The target is a PARP-type domain-containing protein from Winogradskyella: MALIFVSHTKCAICSKVLEEQDNIFGLPPLNKVDHRLYEFFDRGFHQECFDNWVERDEILEILNEG

The starting antibody Fv, numbered sequentially along each chain: VH: QVQLQESGPGLVKPSETLSLTCTVSGGSISSSVNIWGWIRQPPGKGLEWIGSIDSSGSTNYNPSLKSRVTISVDTSKNQFSLKMNSMTAADTAVYYCARSIQFWYYRRNKYAPNEFNYWGQGTLVTVSS VL: QSALTQPPSVSGAPGQRVAISCTGSSANIGGGYRVHWYQQLPRTAPKLLIYGNRFRSSGVPDRFSGSQSGTSASLVITGLQPEDEADYFCQSFDFDLNAQVFGTGTKVTVL

Structure prediction before any mutation:
Amino acid sequence: MALIFVSHTKCAICSKVLEEQDNIFGLPPLNKVDHRLYEFFDRGFHQECFDNWVERDEILEILNEG
Amino acid sequence: QVQLQESGPGLVKPSETLSLTCTVSGGSISSSVNIWGWIRQPPGKGLEWIGSIDSSGSTNYNPSLKSRVTISVDTSKNQFSLKMNSMTAADTAVYYCARSIQFWYYRRNKYAPNEFNYWGQGTLVTVSS
Amino acid sequence: QSALTQPPSVSGAPGQRVAISCTGSSANIGGGYRVHWYQQLPRTAPKLLIYGNRFRSSGVPDRFSGSQSGTSASLVITGLQPEDEADYFCQSFDFDLNAQVFGTGTKVTVL
Repeated sequence: MALIFVSHTKCAICSKVLEEQDNIFGLPPLNKVDHRLYEFFDRGFHQECFDNWVERDEILEILNEG
Repeated sequence: QVQLQESGPGLVKPSETLSLTCTVSGGSISSSVNIWGWIRQPPGKGLEWIGSIDSSGSTNYNPSLKSRVTISVDTSKNQFSLKMNSMTAADTAVYYCARSIQFWYYRRNKYAPNEFNYWGQGTLVTVSS
Repeated sequence: QSALTQPPSVSGAPGQRVAISCTGSSANIGGGYRVHWYQQLPRTAPKLLIYGNRFRSSGVPDRFSGSQSGTSASLVITGLQPEDEADYFCQSFDFDLNAQVFGTGTKVTVL
């Protein structure tokens, strides 16, 4: 589970600070350290940024693989 | 690509228990973010969520059906299952299994599921004597 | 039982615009839970059309759009085509019931 400090942690996509009024979620750590998307795991996100992201479907598939 | 396939009997007698299994391929049922759901649709009618289960065995059920529904997961077979007791003619429907993803929502301090992005083909279950 | 209300049917001629409402409550749509939309062609499983209120699933034409305001959501189809004739369902999550909820469904008829 990602560590998120509201008003300090930045969204992994837009790099803007995650605020209390935002819909915020985190991704778990990824054990595949060589994966091209590794840097986005164990990070926090605005829901809107994640839903608009070109990599969204790939992230969901990685999560499904376990 | 994730694929889901329902299996089980197409005919159930009144008062008996329905038992269905969903087999997952192209993905792992044991991912901690996956929510595995059962949804049904009576002929000519809308979709009704029956319940869901995560890989830890934690379940969540439609309150109107909760007293007679059990959903379970078998990670070794990459399957999850539905049992529904005391079937009546009103339970005749197409039964779908489907996958959703849940995320931890920090503002809500809770897991909540998102869309159902993969669906099985559905299996018709008829309740008749 | 569904907590989200949709009109039973809407219709339009080819090329026209139709809108489908999805009305919930403060416990679901009004509580900030995303609305998703599914298209169901005859004798097939539902297919994800719109997720997160307004984002199109892969392969969905841009004539489909979604929006959310207050306790309601809307799916709009512009440039209506014969292949859009289907049933449409909205879906959300009800935090008070801890339950996934579907709308009552809307049949779109192309005249």

All structures and binding changes here are computed predictions, not measurements.

Light R34, in CDR-L1, lies against target Q47 and forms a salt bridge with target D51. Is light R34S likely to harm binding? No, it is predicted to be beneficial, and this design becomes the incumbent. Serine gives up the bridge and only grazes Q47, while heavy V33 loses contact with target P28. These losses do not explain the gain, though the site may be too cramped for arginine.

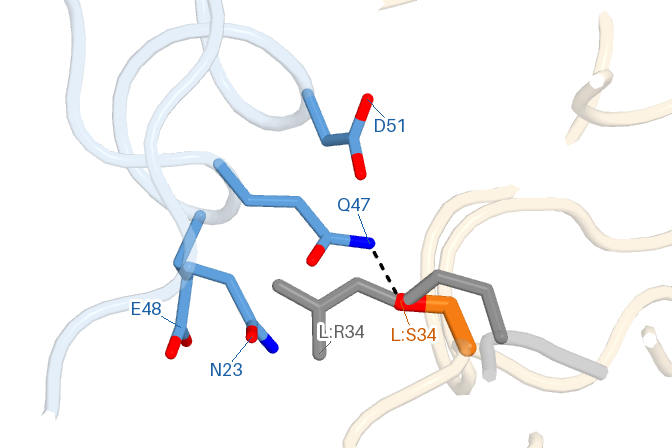
Light R34S near target Q47 and D51, with the old side chain gray, the new one orange and target residues blue. In every panel, a dashed line is a polar contact in that particular model; the text follows the consensus of the predictions, so the two can differ.

Heavy Y105, in CDR-H3, brushes target I24 and Q47, while light F55, in CDR-L2, rests on target E48, D51 and N52. Would heavy Y105S + light F55Y be a gain or a loss for binding? A predicted loss, so the incumbent stays. The variant cannot be placed reliably on the target, and either mutation could be responsible.

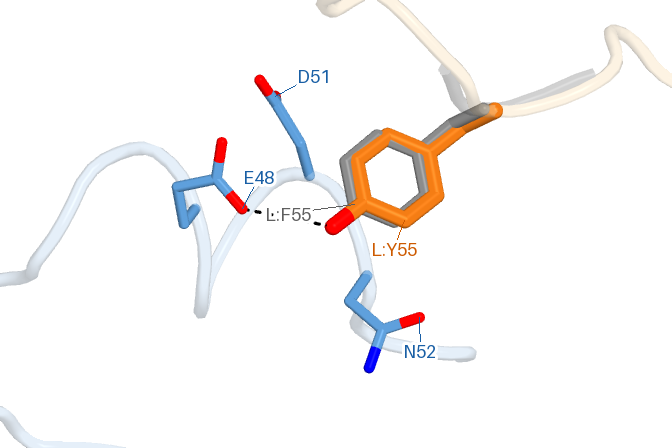
Light F55Y near target E48, D51 and N52.

In CDR-H3, heavy R99 lies against target N64 and hydrogen-bonds to it, while heavy Y105 skims target I24 and Q47. True or false: heavy R99F + Y105R would boost affinity? False; predicted affinity falls sharply, and both are dropped. No dependable binding geometry emerges. Phenylalanine cannot supply arginine's hydrogen bond, which may be part of the cost.

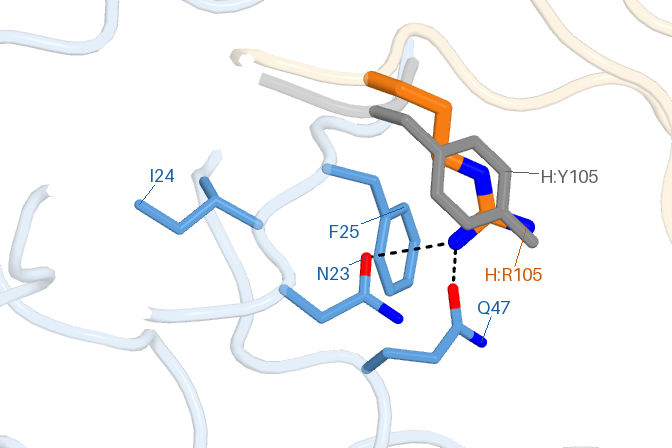
Heavy Y105R near target N23, I24, F25 and Q47.

Light S34 makes only glancing contact with target Q47. Is light S34L likely to hurt the interaction? Yes, it is expected to hurt badly, so serine stays. The bound arrangement is uncertain, but with both arginine and leucine trailing serine, this position seems to prefer a small side chain.

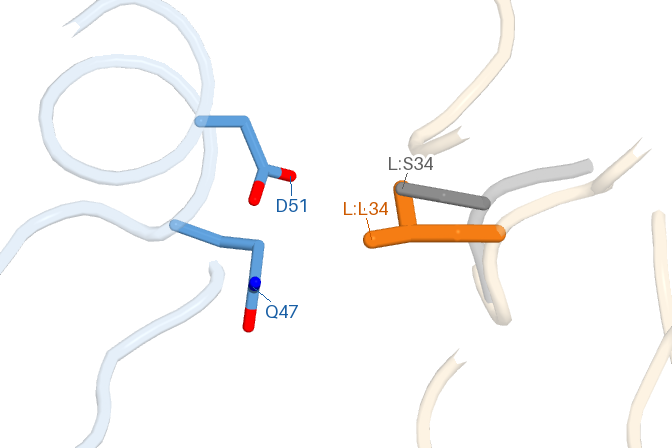
Light S34L near target Q47 and D51.

In CDR-H1, heavy S28 shares a backbone hydrogen bond with target N64, and heavy N34 also hydrogen-bonds to that residue. How does heavy S28A + N34F stack up against the incumbent? Ahead of it in predicted binding, and both are carried forward. Alanine keeps the backbone bond, phenylalanine settles against target L60, L63 and N64, and heavy N114 gains a hydrogen bond to target Q47. Covering the leucines of this helix plausibly outweighs the lost polar contact, although neither mutation is tested alone.

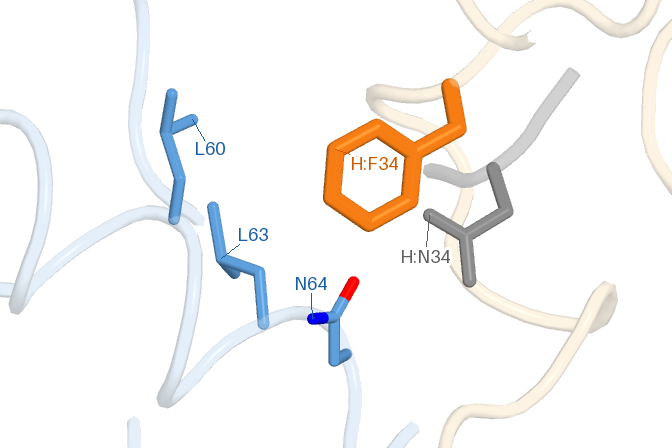
Heavy N34F near target L60, L63 and N64.

Light G32, in CDR-L1, hydrogen-bonds through its backbone to target N23. Will the target be bound less tightly after light G32L? No, about equally tightly in the prediction, and the incumbent keeps glycine. The bond persists, and the backbone of heavy G26 picks up one to target N64. The leucine side chain finds no new partner, which may be why it adds little.

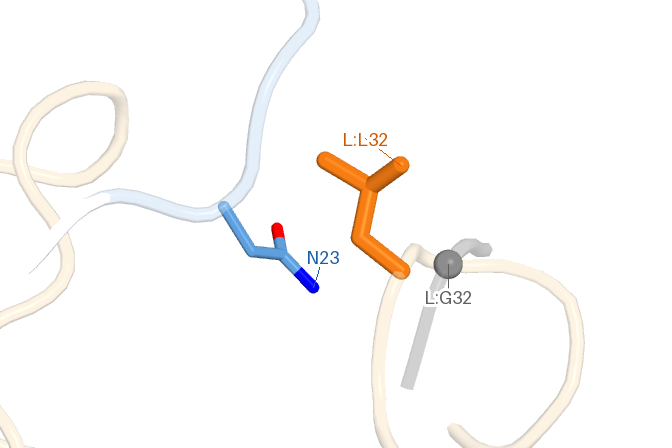
Light G32L near target N23.

Heavy F103, in CDR-H3, nestles against target F25, Q47 and F50, while light G52, in CDR-L2, just reaches target D51. Is heavy F103N + light G52H likely to be harmful to binding? Yes, it is predicted to be very harmful, and neither is kept. The modelled complex is too uncertain to read. Losing an aromatic ring and adding bulk where glycine sat are both possible causes.

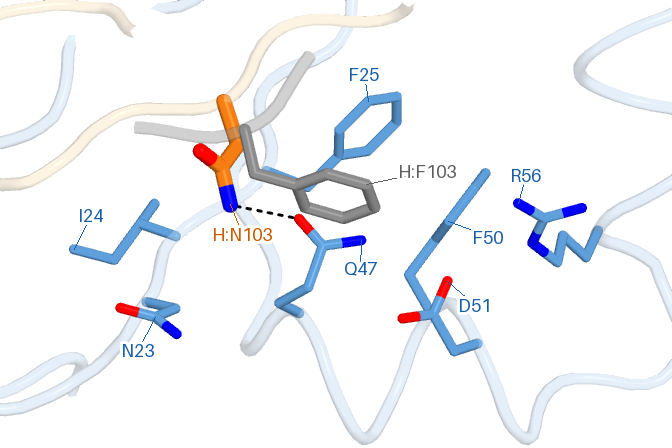
Heavy F103N near target F25, Q47 and F50.

Heavy F103 still sits against target F25, Q47 and F50, and light F55 against target E48, D51 and N52. Would heavy F103L + light F55N be a gain or a loss for binding? A computed loss, leaving the incumbent in place. Leucine retains target F25 and Q47 but misses F50, and asparagine trades broad packing for a hydrogen bond to target N52. Heavy N114 loses its bond to target Q47, while the heavy G26 backbone gains one to target N64. The smaller side chains probably cover the target less well, though their separate effects are unknown.

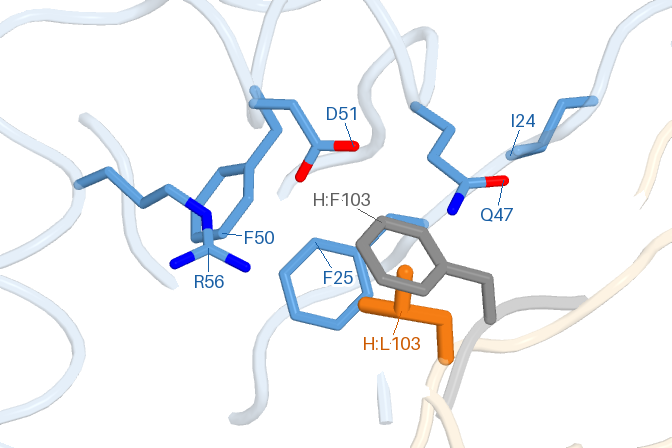
Heavy F103L near target F25, Q47 and F50.

Heavy F34 covers target L60, L63 and N64, and heavy Y106, in CDR-H3, leans on target V6, E20 and I24. True or false: heavy F34Y + Y106D would raise affinity? False; modelled affinity drops steeply, and the pair is discarded. With no trustworthy structure, the reasons are guesses: aspartate may sit poorly among nonpolar and acidic residues, and the added hydroxyl may not suit the leucines.

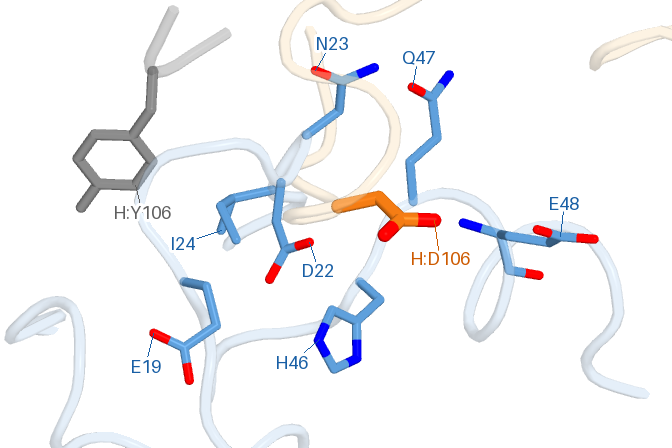
Heavy Y106D laid onto the earlier design's pose, with target E19, D22, N23 and I24.

Heavy W104, in CDR-H3, pairs its backbone with that of target I24, and light S58, in CDR-L2, grazes target D57. Is heavy W104Y + light S58R likely to hurt the interaction? No, it is predicted to stay about the same, and the incumbent stands. Tyrosine preserves the backbone hydrogen bond, arginine scarcely reaches D57, and heavy F34 slips away from target N64. The backbone pairing apparently tolerates either ring, and the new charge forms no salt bridge.

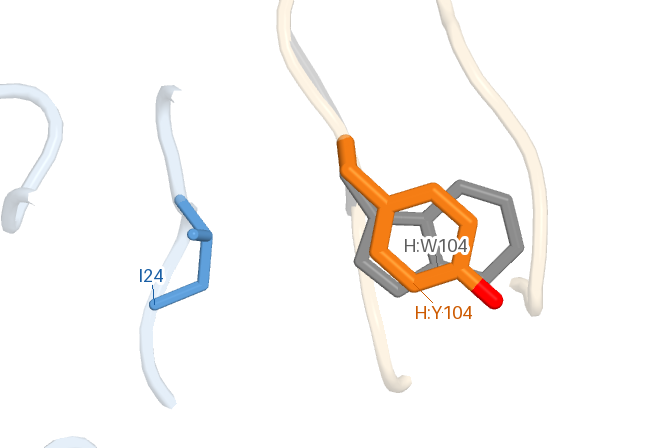
Heavy W104Y near target I24.

Heavy G27, in CDR-H1, has faint contact with target N64, as light S34 does with target Q47. How does heavy G27S + light S34E compare with the incumbent? Behind it in predicted binding, so neither is adopted. The new serine meets target N64 as heavy F34 loses it. Glutamate presses against target Q47 and hydrogen-bonds to it, but comes close to the negatively charged target D51. Repulsion may contribute, as may the bulk that light position 34 seems to disfavor.

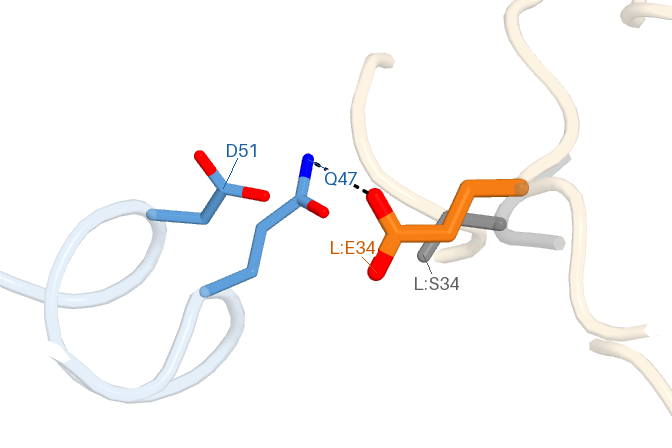
Light S34E near target Q47 and D51.

Heavy Y106 rests its ring on target V6, E20 and I24. Will the target be bound less tightly after heavy Y106V? No, it is predicted to be bound more tightly, and valine joins the incumbent. It keeps those contacts and adds a hydrogen bond between its backbone and that of target D22. Heavy I101, F103 and W104 gain packing with target F25, I24 and I4, respectively. Compact, beta-branched valine favors an extended backbone and may let CDR-H3 lie closer along the target's strand.

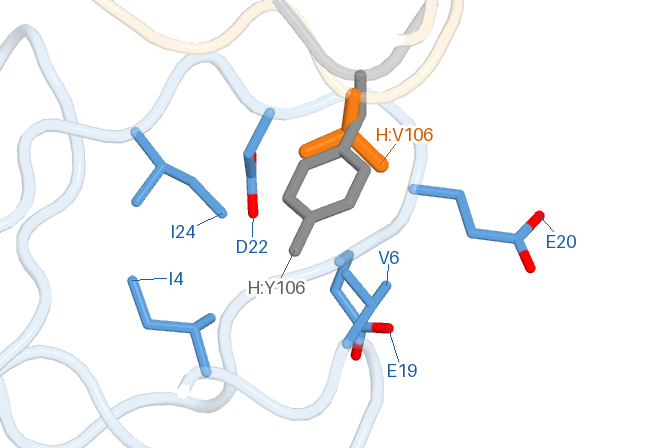
Heavy Y106V near target V6, E20, D22 and I24.

Heavy G26, in CDR-H1, hardly meets target N64, while heavy F103 now contacts target I24, F25, Q47 and F50. Is heavy G26N + F103Y likely to harm binding? No, it is expected to be beneficial, and both enter the incumbent. Tyrosine keeps the ring's contacts and adds hydrogen bonds to target D51 and R56. The heavy N26 backbone bonds to target N64, which heavy F34 touches again. A hydroxyl reaching the polar rim of a nonpolar patch is a plausible explanation, but the credit belongs to the pair.

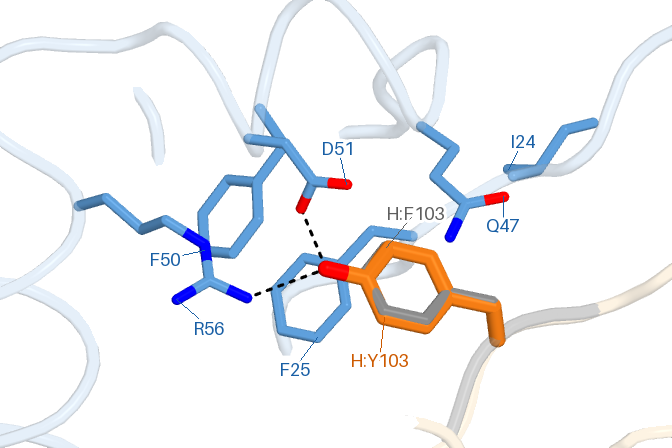
Heavy F103Y near target F25, F50, D51 and R56.

Heavy Y103 lies against target I24, F25, Q47 and F50 and bonds to target D51 and R56; heavy N117, also in CDR-H3, brushes target L60. Would heavy Y103N + N117A be a gain or a loss for binding? A large predicted loss, so the incumbent holds. Asparagine hydrogen-bonds to target Q47 and the target F25 backbone but packs only with Q47. Alanine has no lasting contact, and heavy V106 loses its backbone bond to target D22. Although the mutations are not separated, the result fits a need for an aromatic ring at heavy 103.

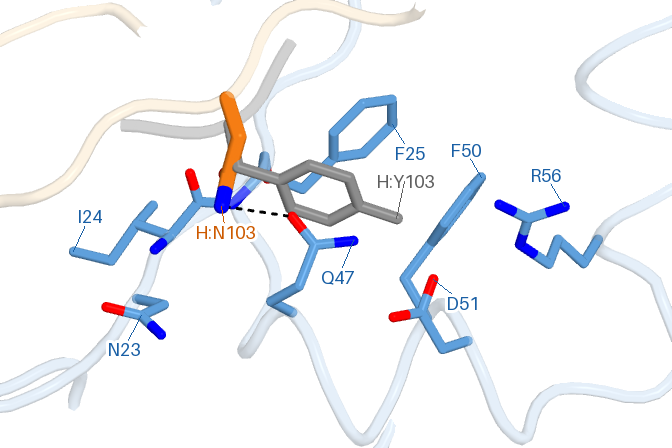
Heavy Y103N near target F25, Q47, F50, D51 and R56.

Light R54, in CDR-L2, forms a salt bridge with target E48. True or false: light R54K would boost affinity? False; predicted affinity stays roughly level, and arginine remains. Lysine keeps the bridge, and heavy V33 regains contact with target P28. Either positive side chain appears to serve.

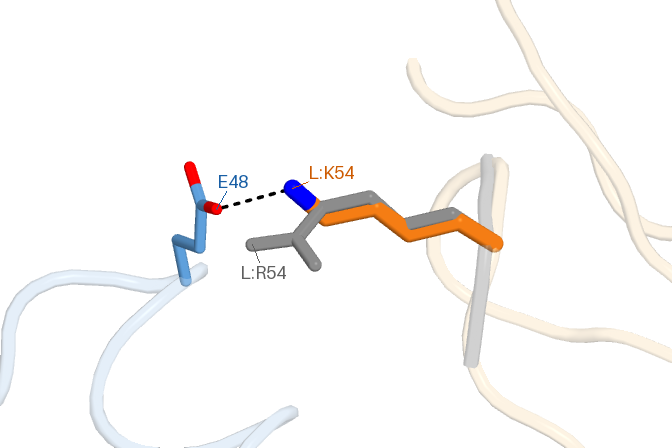
Light R54K near target E48.

The best design overall carries heavy G26N + S28A + N34F + F103Y + Y106V and light R34S, and is predicted to bind far better than the start, with a confidently modelled interface.

Its sequence: VH: QVQLQESGPGLVKPSETLSLTCTVSNGAISSSVFIWGWIRQPPGKGLEWIGSIDSSGSTNYNPSLKSRVTISVDTSKNQFSLKMNSMTAADTAVYYCARSIQYWYVRRNKYAPNEFNYWGQGTLVTVSS VL: QSALTQPPSVSGAPGQRVAISCTGSSANIGGGYSVHWYQQLPRTAPKLLIYGNRFRSSGVPDRFSGSQSGTSASLVITGLQPEDEADYFCQSFDFDLNAQVFGTGTKVTVL

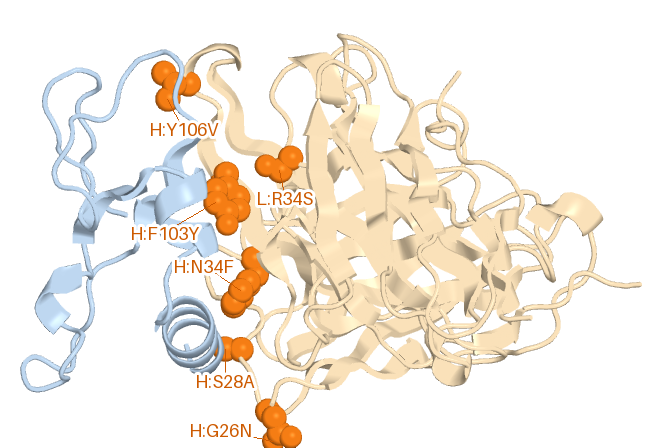
The whole final complex, with the target pale blue, the binder pale orange and side chains that differ from the start as orange spheres.

Against this target, the predictions favor an interface centered on CDR-H3. Heavy 103 suits an aromatic ring against target F25 and F50, with tyrosine also reaching target D51 and R56. Heavy 104 accepts tryptophan or tyrosine, and heavy 106 favors valine, their backbones pairing with target I24 and D22. Along the target helix bearing L60, L63 and N64, the favored design combines nonpolar packing from heavy F34 and I101 with hydrogen bonds from heavy R99 and the CDR-H1 backbone.

On the light chain, the predictions favor small serine at 34, a positive charge at 54 facing target E48, and retained rings at 51 and 55 around target D51. They argue against bulk at light 34 and, less certainly because these mutations come in pairs, against negative charge at light 34 or heavy 106, losing the ring at heavy 103, or replacing heavy R99 or Y105.